Designing a minibinder against a PIN family toxin

The target is a PIN family toxin component of a Lentisphaerota toxin-antitoxin system, possibly a single domain of it: MRIVCDTNVLLSGLLFGGNCRTIIGLVSEGRIDGFTSTALVAELEGVLLRPKFGLGEDQIAAIIDLIRQTFLSVSPLETIVAVPDDPDDDAVLEAAVAAAADTVVSGDEHLLRLVEFRGIRILSPAALIAEVDDGGGTSGSS

The starting binder has 71 residues: MTAMERILAEFRRRLEAAPDTSEFRRIAEEYEERFERAIAGLSPDERQRRFLDFFIPLQMITIEAHRARAQ

Co-folded model of the target and the binder:
């Protein structure tokens, strides 16, 4: 399975936990192939700089290094305008197309309402985990 | 050496010594459960500090050990 996570999924997993943290763990373990882009990493870094999170420079650098080590970076060649009021959602779709991803992971209702984009599914974090558990890597043949 | 640093060093040793993928995953899951127990009942600010001091290093060690196995 080849995925791209939107910035809020990454932020939530890094700072708050839950299903989003589980997804980061699955990618770290090599159970899922995770992809990102320079634009998505830059967006995440910009969000992490907000004073309300209370993060120091070294902490932000450690978080960004984790993402760069966990997710493979792709370079989108196409500009996509699928969600005109939210260019951050377009950046996720651009990365997913460039990665040949089968899935975008998002909690954003605007993205989720698309259901899919060019054969790329759009799943909530909970839906992704449910699919991994159902189709999980049971290599057991009796 | 802090208690967390000791736990992280043991985690690395166990992952590197794992004989197969099943044991690797079991060890990784064990330490994620330890993290969840360690943050139970903490304030939101203290949970964030544990995440940065424990969870992030756990994931970095997991990635490094996974790469070494996959060469």
């Amino acid at each position: 399975m080849r995925i791209v996570c939107d910035t809020n999924v990454l932020l939530s997993g890094l700072l708050f936990g839950g299903n989003c943290r589980t997804i980061i763990g699955l990618v770290s373990e090599g159970r899922i192939d995770g992809f990102t882009s320079t634009a998505l990493v830059a967006e995440l870094e910009g969000v992490l700089l907000r004073p309300k999170f209370g993060l120091g420079e070294d902490q932000i650098a450690a978080i960004i290094d984790l993402i760069r080590q966990t997710f493979l970076s792709v370079s989108p060649l196409e500009t996509i305008v699928a969600v005109p009021d939210d260019p951050d959602d377009d950046a996720v779709l651009e990365a997913a197309v460039a990665a040949a991803a089968d899935t975008v992971v998002s909690g954003d209702e605007h993205l989720l309402r698309l259901v899919e984009f060019r054969g790329i599914r759009i799943l909530s974090p909970a839906a992704l985990i449910a699919e991994v558990d159902d189709g999980g890597g049971t290599s057991g043949s009796s | 050496m802090t208690a967390m640093e000791r736990i992280l060093a043991e985690f690395r040793r166990r992952l590197e010594a794992a004989p197969d993928t099943s044991e690797f995953r079991r060890i990784a899951e064990e330490y994620e459960e330890r993290f969840e127990r360690a943050i139970a009942g903490l304030s939101p600010d203290e949970r964030q500090r544990r995440f940065l001091d424990f969870f992030i290093p756990l994931q970095m060690i997991t990635i490094e050990a996974h790469r070494a196995r996959a060469q």

The site on the target is mostly helical, taking in Gly13 to Phe16, much of Arg21 to Glu29, and a face running from Gln59 to Thr70, along with loop residues Gly30, Arg31 and Leu55. All structures and binding outcomes here come from computer prediction, not from measurement. The starting binder, which has no reliably modelled position on the target, is the first parent sequence. Each mutant carries one replacement in the binder and is compared with the parent sequence, the best design up to that point.

1. Q: What does His66Arg, in helix 3, do to the starting binder? A: The mutant is predicted to bind far better and becomes the parent sequence. The binder now settles into a defined position, with Arg66 lying against the target's Glu29 and Gly30. A long, positive side chain plausibly suits this acidic helix end, though there are no dependable histidine contacts to compare.

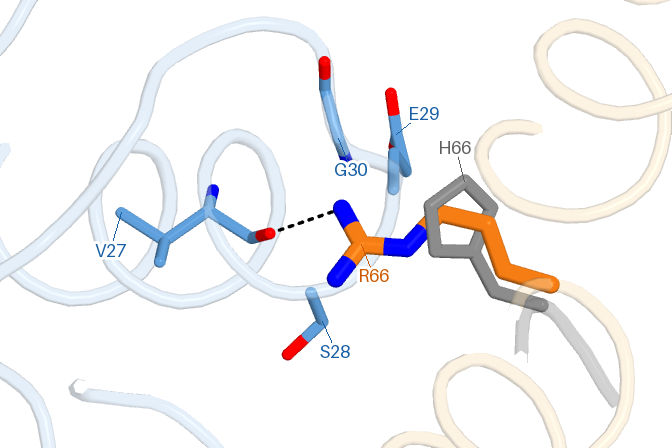
His66Arg beside target Val27, Ser28, Glu29 and Gly30, with the old side chain gray, the new one orange and target residues blue. Here and below, any dashes link polar atoms that lie close in one sampled model; the text goes by what most predictions agree on, which may be fewer bonds.

2. Q: How does Ile56Ala, also in helix 3, fare? A: Predicted binding is greatly reduced. Isoleucine rests on the target's Ala62 and Ile63, whereas alanine only grazes target Leu66. A methyl group is probably too small to cover this hydrophobic patch, and Ile56 stays.

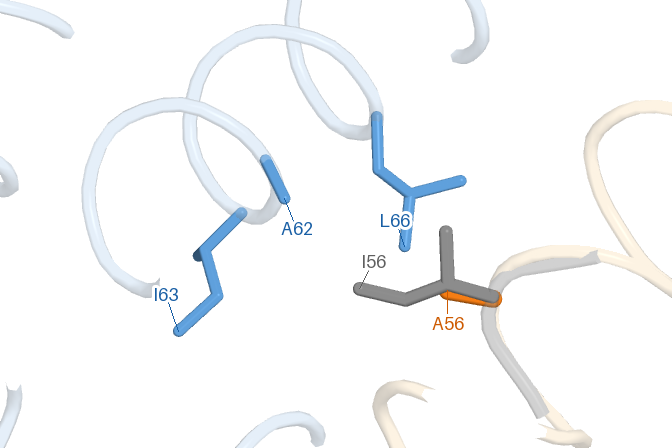
Ile56Ala with target Ala62, Ile63 and Leu66.

3. Q: What follows from Leu52Thr, one turn earlier? A: Predicted binding is essentially unchanged. Leucine presses against target Gln59, which the shorter threonine scarcely reaches, while binder Arg25 picks up a contact with target Glu29. Either the leucine contact matters little or the gain offsets it. The parent sequence keeps Leu52.

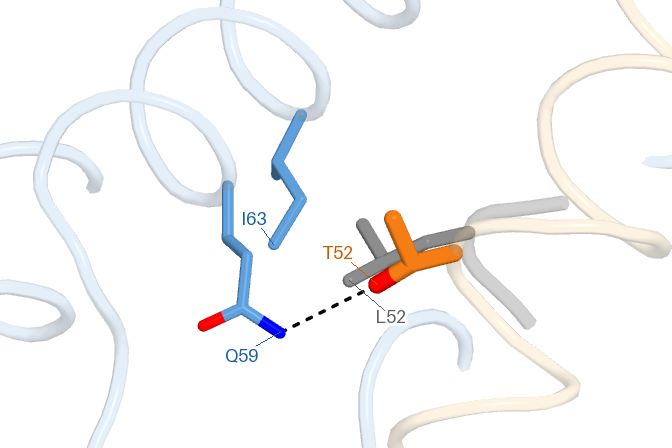
Leu52Thr with target Gln59 and Ile63.

4. Q: What happens with Arg25Trp, in helix 2? A: This mutant is predicted to bind far worse and is dropped. Arginine hydrogen-bonds to the backbone of target Gly30 and lies against target Arg31, despite their shared charge. With tryptophan, the binder cannot be placed reliably at all. A rigid ring may be a poor substitute for a flexible hydrogen-bond donor beside this loop.

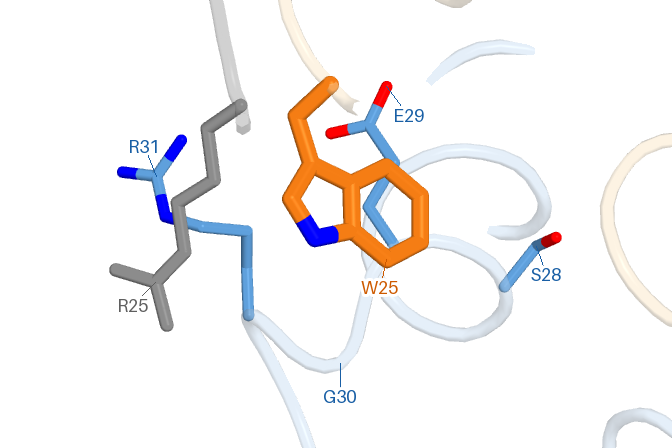
Arg25Trp with target Ser28, Glu29, Gly30 and Arg31.

5. Q: Where does Ile63Val, in the binder's helix 3, lead? A: Predicted binding is improved, and Val63 is carried forward. Both side chains touch the target's Ser28, Gln69 and Thr70, so the differences lie elsewhere. Binder Glu32 forms a salt bridge with target Arg21, binder Phe51 moves onto target Phe16 and Gly17, and both Phe51 and binder Ile56 leave target Ile63. Removing one methyl group may let the helix seat itself more comfortably.

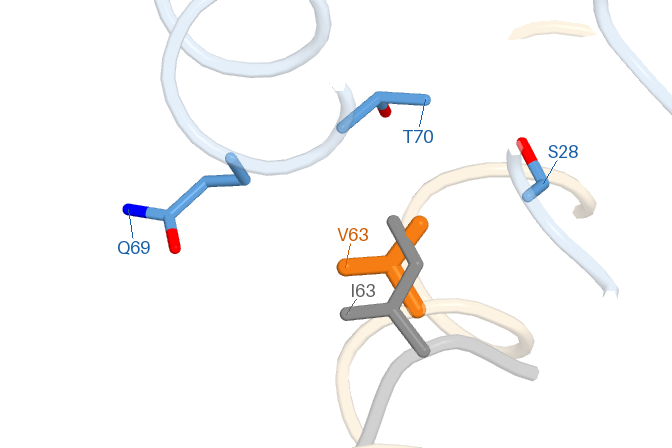
Ile63Val with target Ser28, Gln69 and Thr70.

6. Q: And Thr62Ile, next door? A: It is predicted to bind worse, so Thr62 remains. Either residue sits on the target's Ser28 and Glu29. Binder Ile56 regains target Ile63, but the salt bridge from binder Glu32 to target Arg21 disappears. These polar neighbours may prefer a small hydroxyl-bearing residue to a larger, oily one.

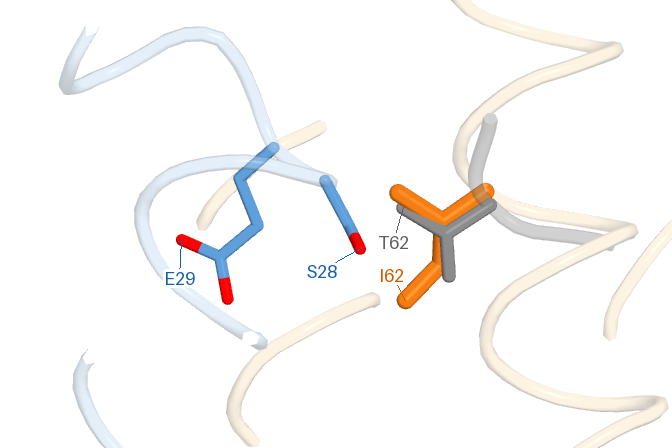
Thr62Ile with target Ser28 and Glu29.

7. Q: What is the effect of Tyr31Ser, in helix 2? A: The mutant is predicted to bind better and takes over as the parent sequence. Neither residue makes lasting contact with the target. However, binder Arg25 leaves target Gly30 and the like-charged Arg31 to form a salt bridge with target Glu29, which binder Phe24 now touches too. The benefit seems indirect, with a repulsion exchanged for an attraction.

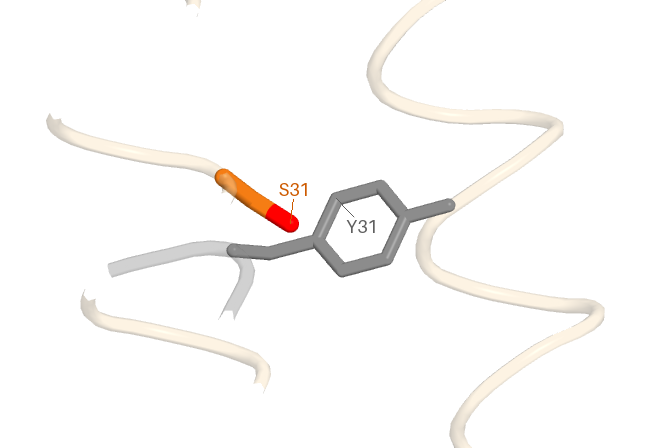
Tyr31Ser, with no target residue near enough to be drawn.

8. Q: What comes of Ala68Lys, near the end of helix 3? A: Predicted binding stays about the same, and Ala68 is kept. Neither side chain engages the target steadily, so the added charge apparently has no partner there.

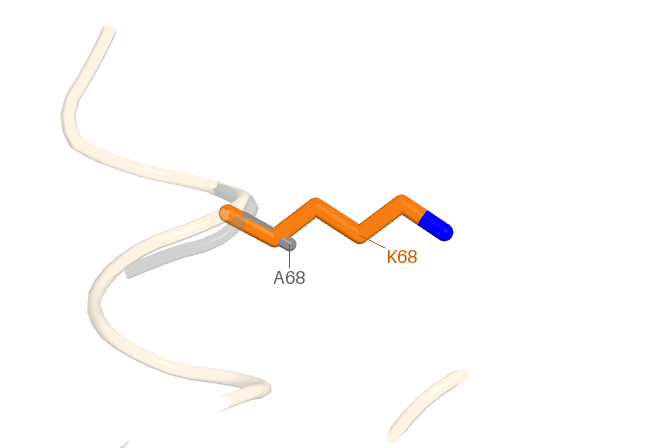
Ala68Lys, with no target residue within drawing range.

9. Q: How does the binder respond to Ala28Ile, in helix 2? A: Predicted binding is reduced, and the mutant is set aside. Alanine just brushes target Glu29, while isoleucine presses on it. Binder Gln48 also gains a hydrogen bond to the backbone of target Leu15, and binder Arg67 leans on target Gln69. More contact need not help: nonpolar bulk may crowd the glutamate that pairs with binder Arg25.

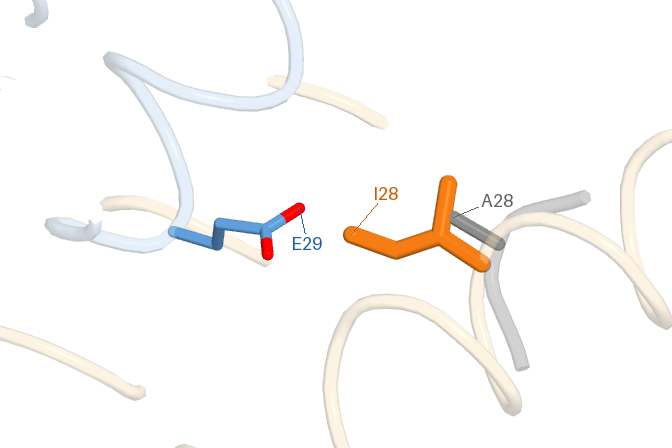
Ala28Ile with target Glu29.

10. Q: What about Ala28Tyr at the same position? A: It is predicted to bind far worse, and alanine is retained. The light touch on target Glu29 gives way to a ring resting on target Gly25, and binder Gln59 gains contact with target Ile24. The ring probably demands more room than the facing helices allow.

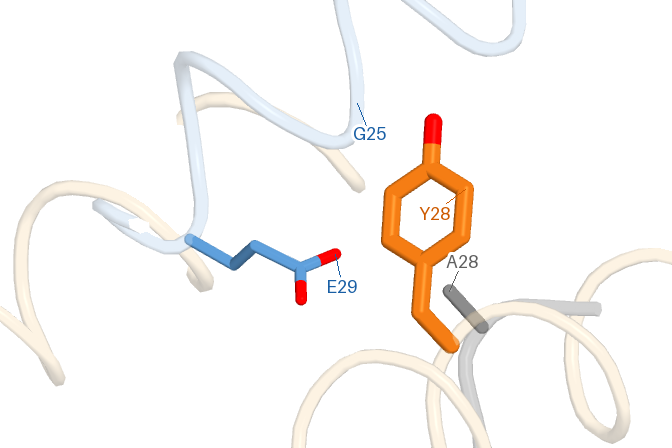
Ala28Tyr with target Gly25 and Glu29.

11. Q: What does Arg25Pro do in helix 2? A: Predicted binding is reduced, so Arg25 stays. Proline still touches target Glu29 but cannot form the salt bridge. Binder Phe24 loses that glutamate too, while binder Ile56 gains target Leu66. Like tryptophan, proline lacks arginine's charge and flexible reach, which may account for both results.

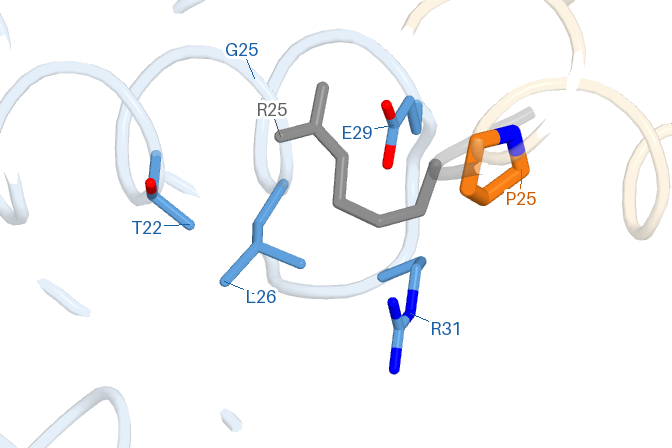
Arg25Pro with target Thr22, Gly25, Leu26, Glu29 and Arg31.

12. Q: How does Gln59Met, in the middle of the binder's helix 3, turn out? A: The mutant is predicted to bind worse and is not kept. Glutamine hydrogen-bonds to target Ser28 and lies against both it and target Leu66. Methionine keeps Leu66 and reaches target Ile24, but gives up the serine. The amide's hydrogen bond appears to be worth more than the extra hydrophobic contact.

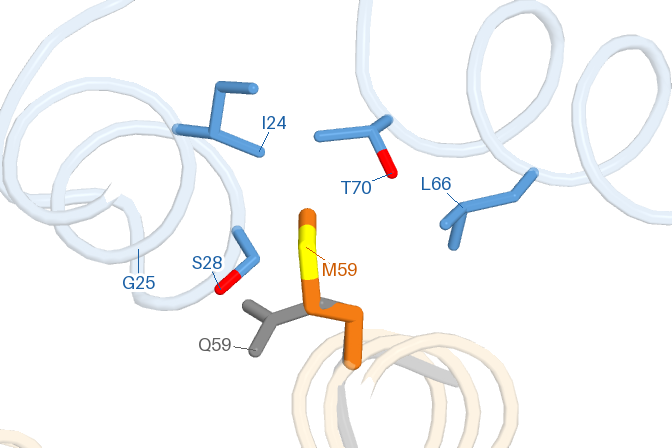
Gln59Met with target Ile24, Gly25, Ser28, Leu66 and Thr70.

13. Q: What results from Phe55Tyr, which adds a hydroxyl group in helix 3? A: Predicted binding is reduced, leaving Phe55 in place. The ring stays on target Arg21 but trades target Ile24 for Leu14. Although binder Gln48 gains a hydrogen bond to the backbone of target Leu15, binder Arg25 loses its salt bridge to target Glu29 and approaches target Arg31. The hydroxyl may displace the ring enough to disturb distant charge pairing.

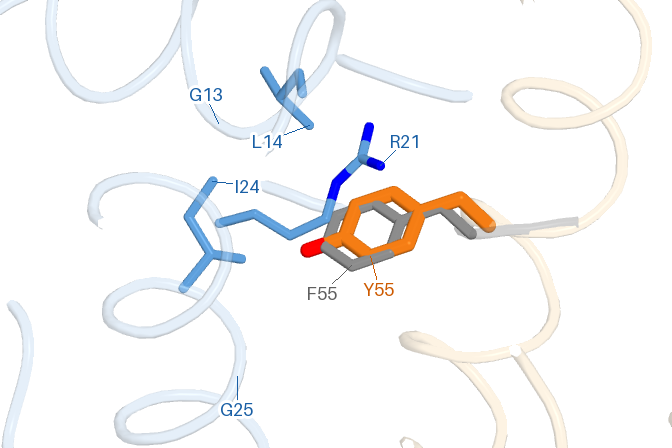
Phe55Tyr with target Gly13, Leu14, Arg21, Ile24 and Gly25.

14. Q: What does Ala28Val bring to helix 2? A: It is predicted to bind far worse, and Ala28 stands. Valine bears on target Glu29, which alanine hardly meets. Like charges draw together, binder Arg25 near target Arg31 and binder Glu32 near target Glu29. Binder Phe35 gains target Arg21, but binder Arg25, Gln48 and Leu52 stop pressing on target Glu29, Phe16 and Leu15, respectively. Crowding could explain all three replacements here, though size alone does not explain why valine costs more than isoleucine.

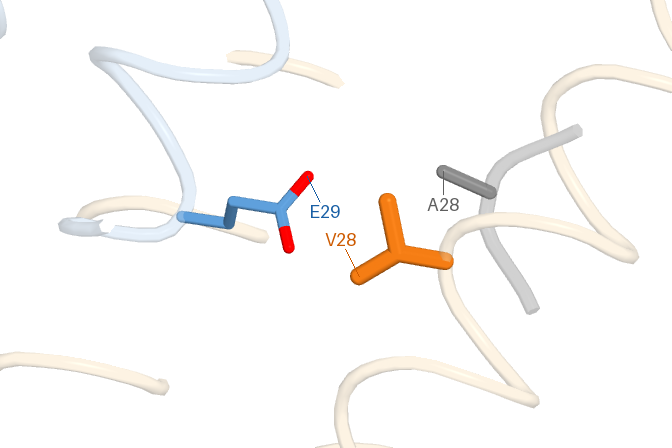
Ala28Val with target Glu29.

15. Q: What is the consequence of Arg66Val, in helix 3? A: Predicted binding is roughly unchanged, and the parent sequence keeps Arg66. Arginine hydrogen-bonds to the backbone of target Ser28 and touches target Glu29 and Gly30, while valine keeps only Glu29. A positive charge therefore seems unnecessary here in this parent sequence. The contacts do not explain why arginine made such a difference in place of histidine.

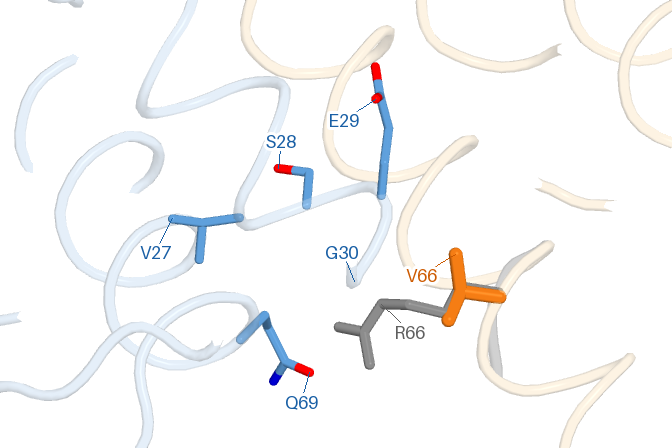
Arg66Val with target Val27, Ser28, Glu29, Gly30 and Gln69.

16. Q: How does Arg67Lys, in helix 3, compare? A: It is predicted to bind about as well, and Arg67 is retained. Arginine hydrogen-bonds to both the backbone and side chain of target Gln69, which lysine only skims. Binder Gln48 meanwhile gains contact with target Leu15. Those hydrogen bonds may add little because water can replace them at the edge of an interface.

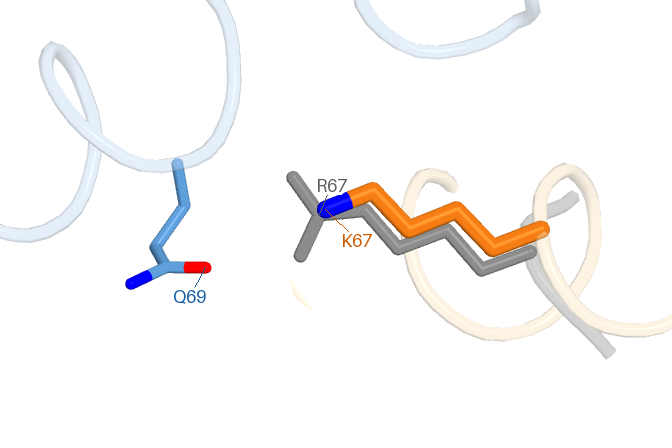
Arg67Lys with target Gln69.

The best design overall carries Tyr31Ser/Ile63Val/His66Arg. It is predicted to bind far better than the starting binder, through a confidently modelled interface: MTAMERILAEFRRRLEAAPDTSEFRRIAEESEERFERAIAGLSPDERQRRFLDFFIPLQMITVEARRARAQ

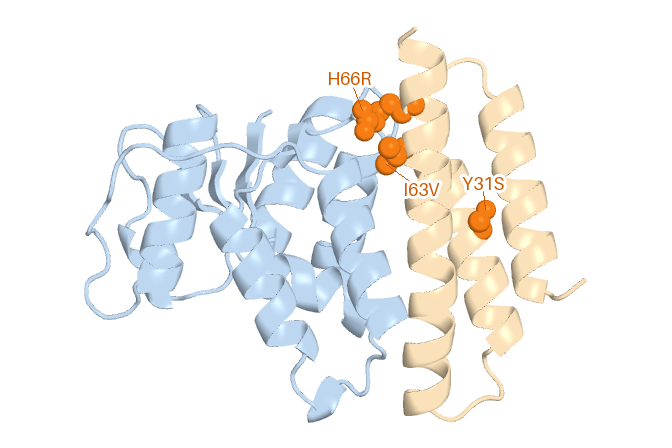
The final complex, with the target pale blue, the binder pale orange and the side chains that differ from the start as orange spheres.

What does this target want from a binder? The predictions favor helix 3 as the main contact, with a sizeable hydrophobic residue at 56 on target Ala62 and Ile63, and phenylalanine at 55 on target Arg21 and Ile24. Around target Ser28, they favor a hydrogen-bonding amide at 59, a small polar residue at 62 and a compact valine at 63. Binder Gln48, Phe51, Asp53 and Met60 extend the modelled interface but are untested.

In helix 2, the predictions favor arginine at 25 paired with target Glu29, alanine at 28, and serine over tyrosine at 31. Position 66 prefers arginine to histidine but later tolerates valine, and positions 52, 67 and 68 each accept the one replacement tried. The changes they disfavor are added bulk at 28 or 62, shrinking Ile56, a hydroxyl on Phe55, loss of the amide at 59, and shifts that turn binder Arg25 from target Glu29 toward target Arg31.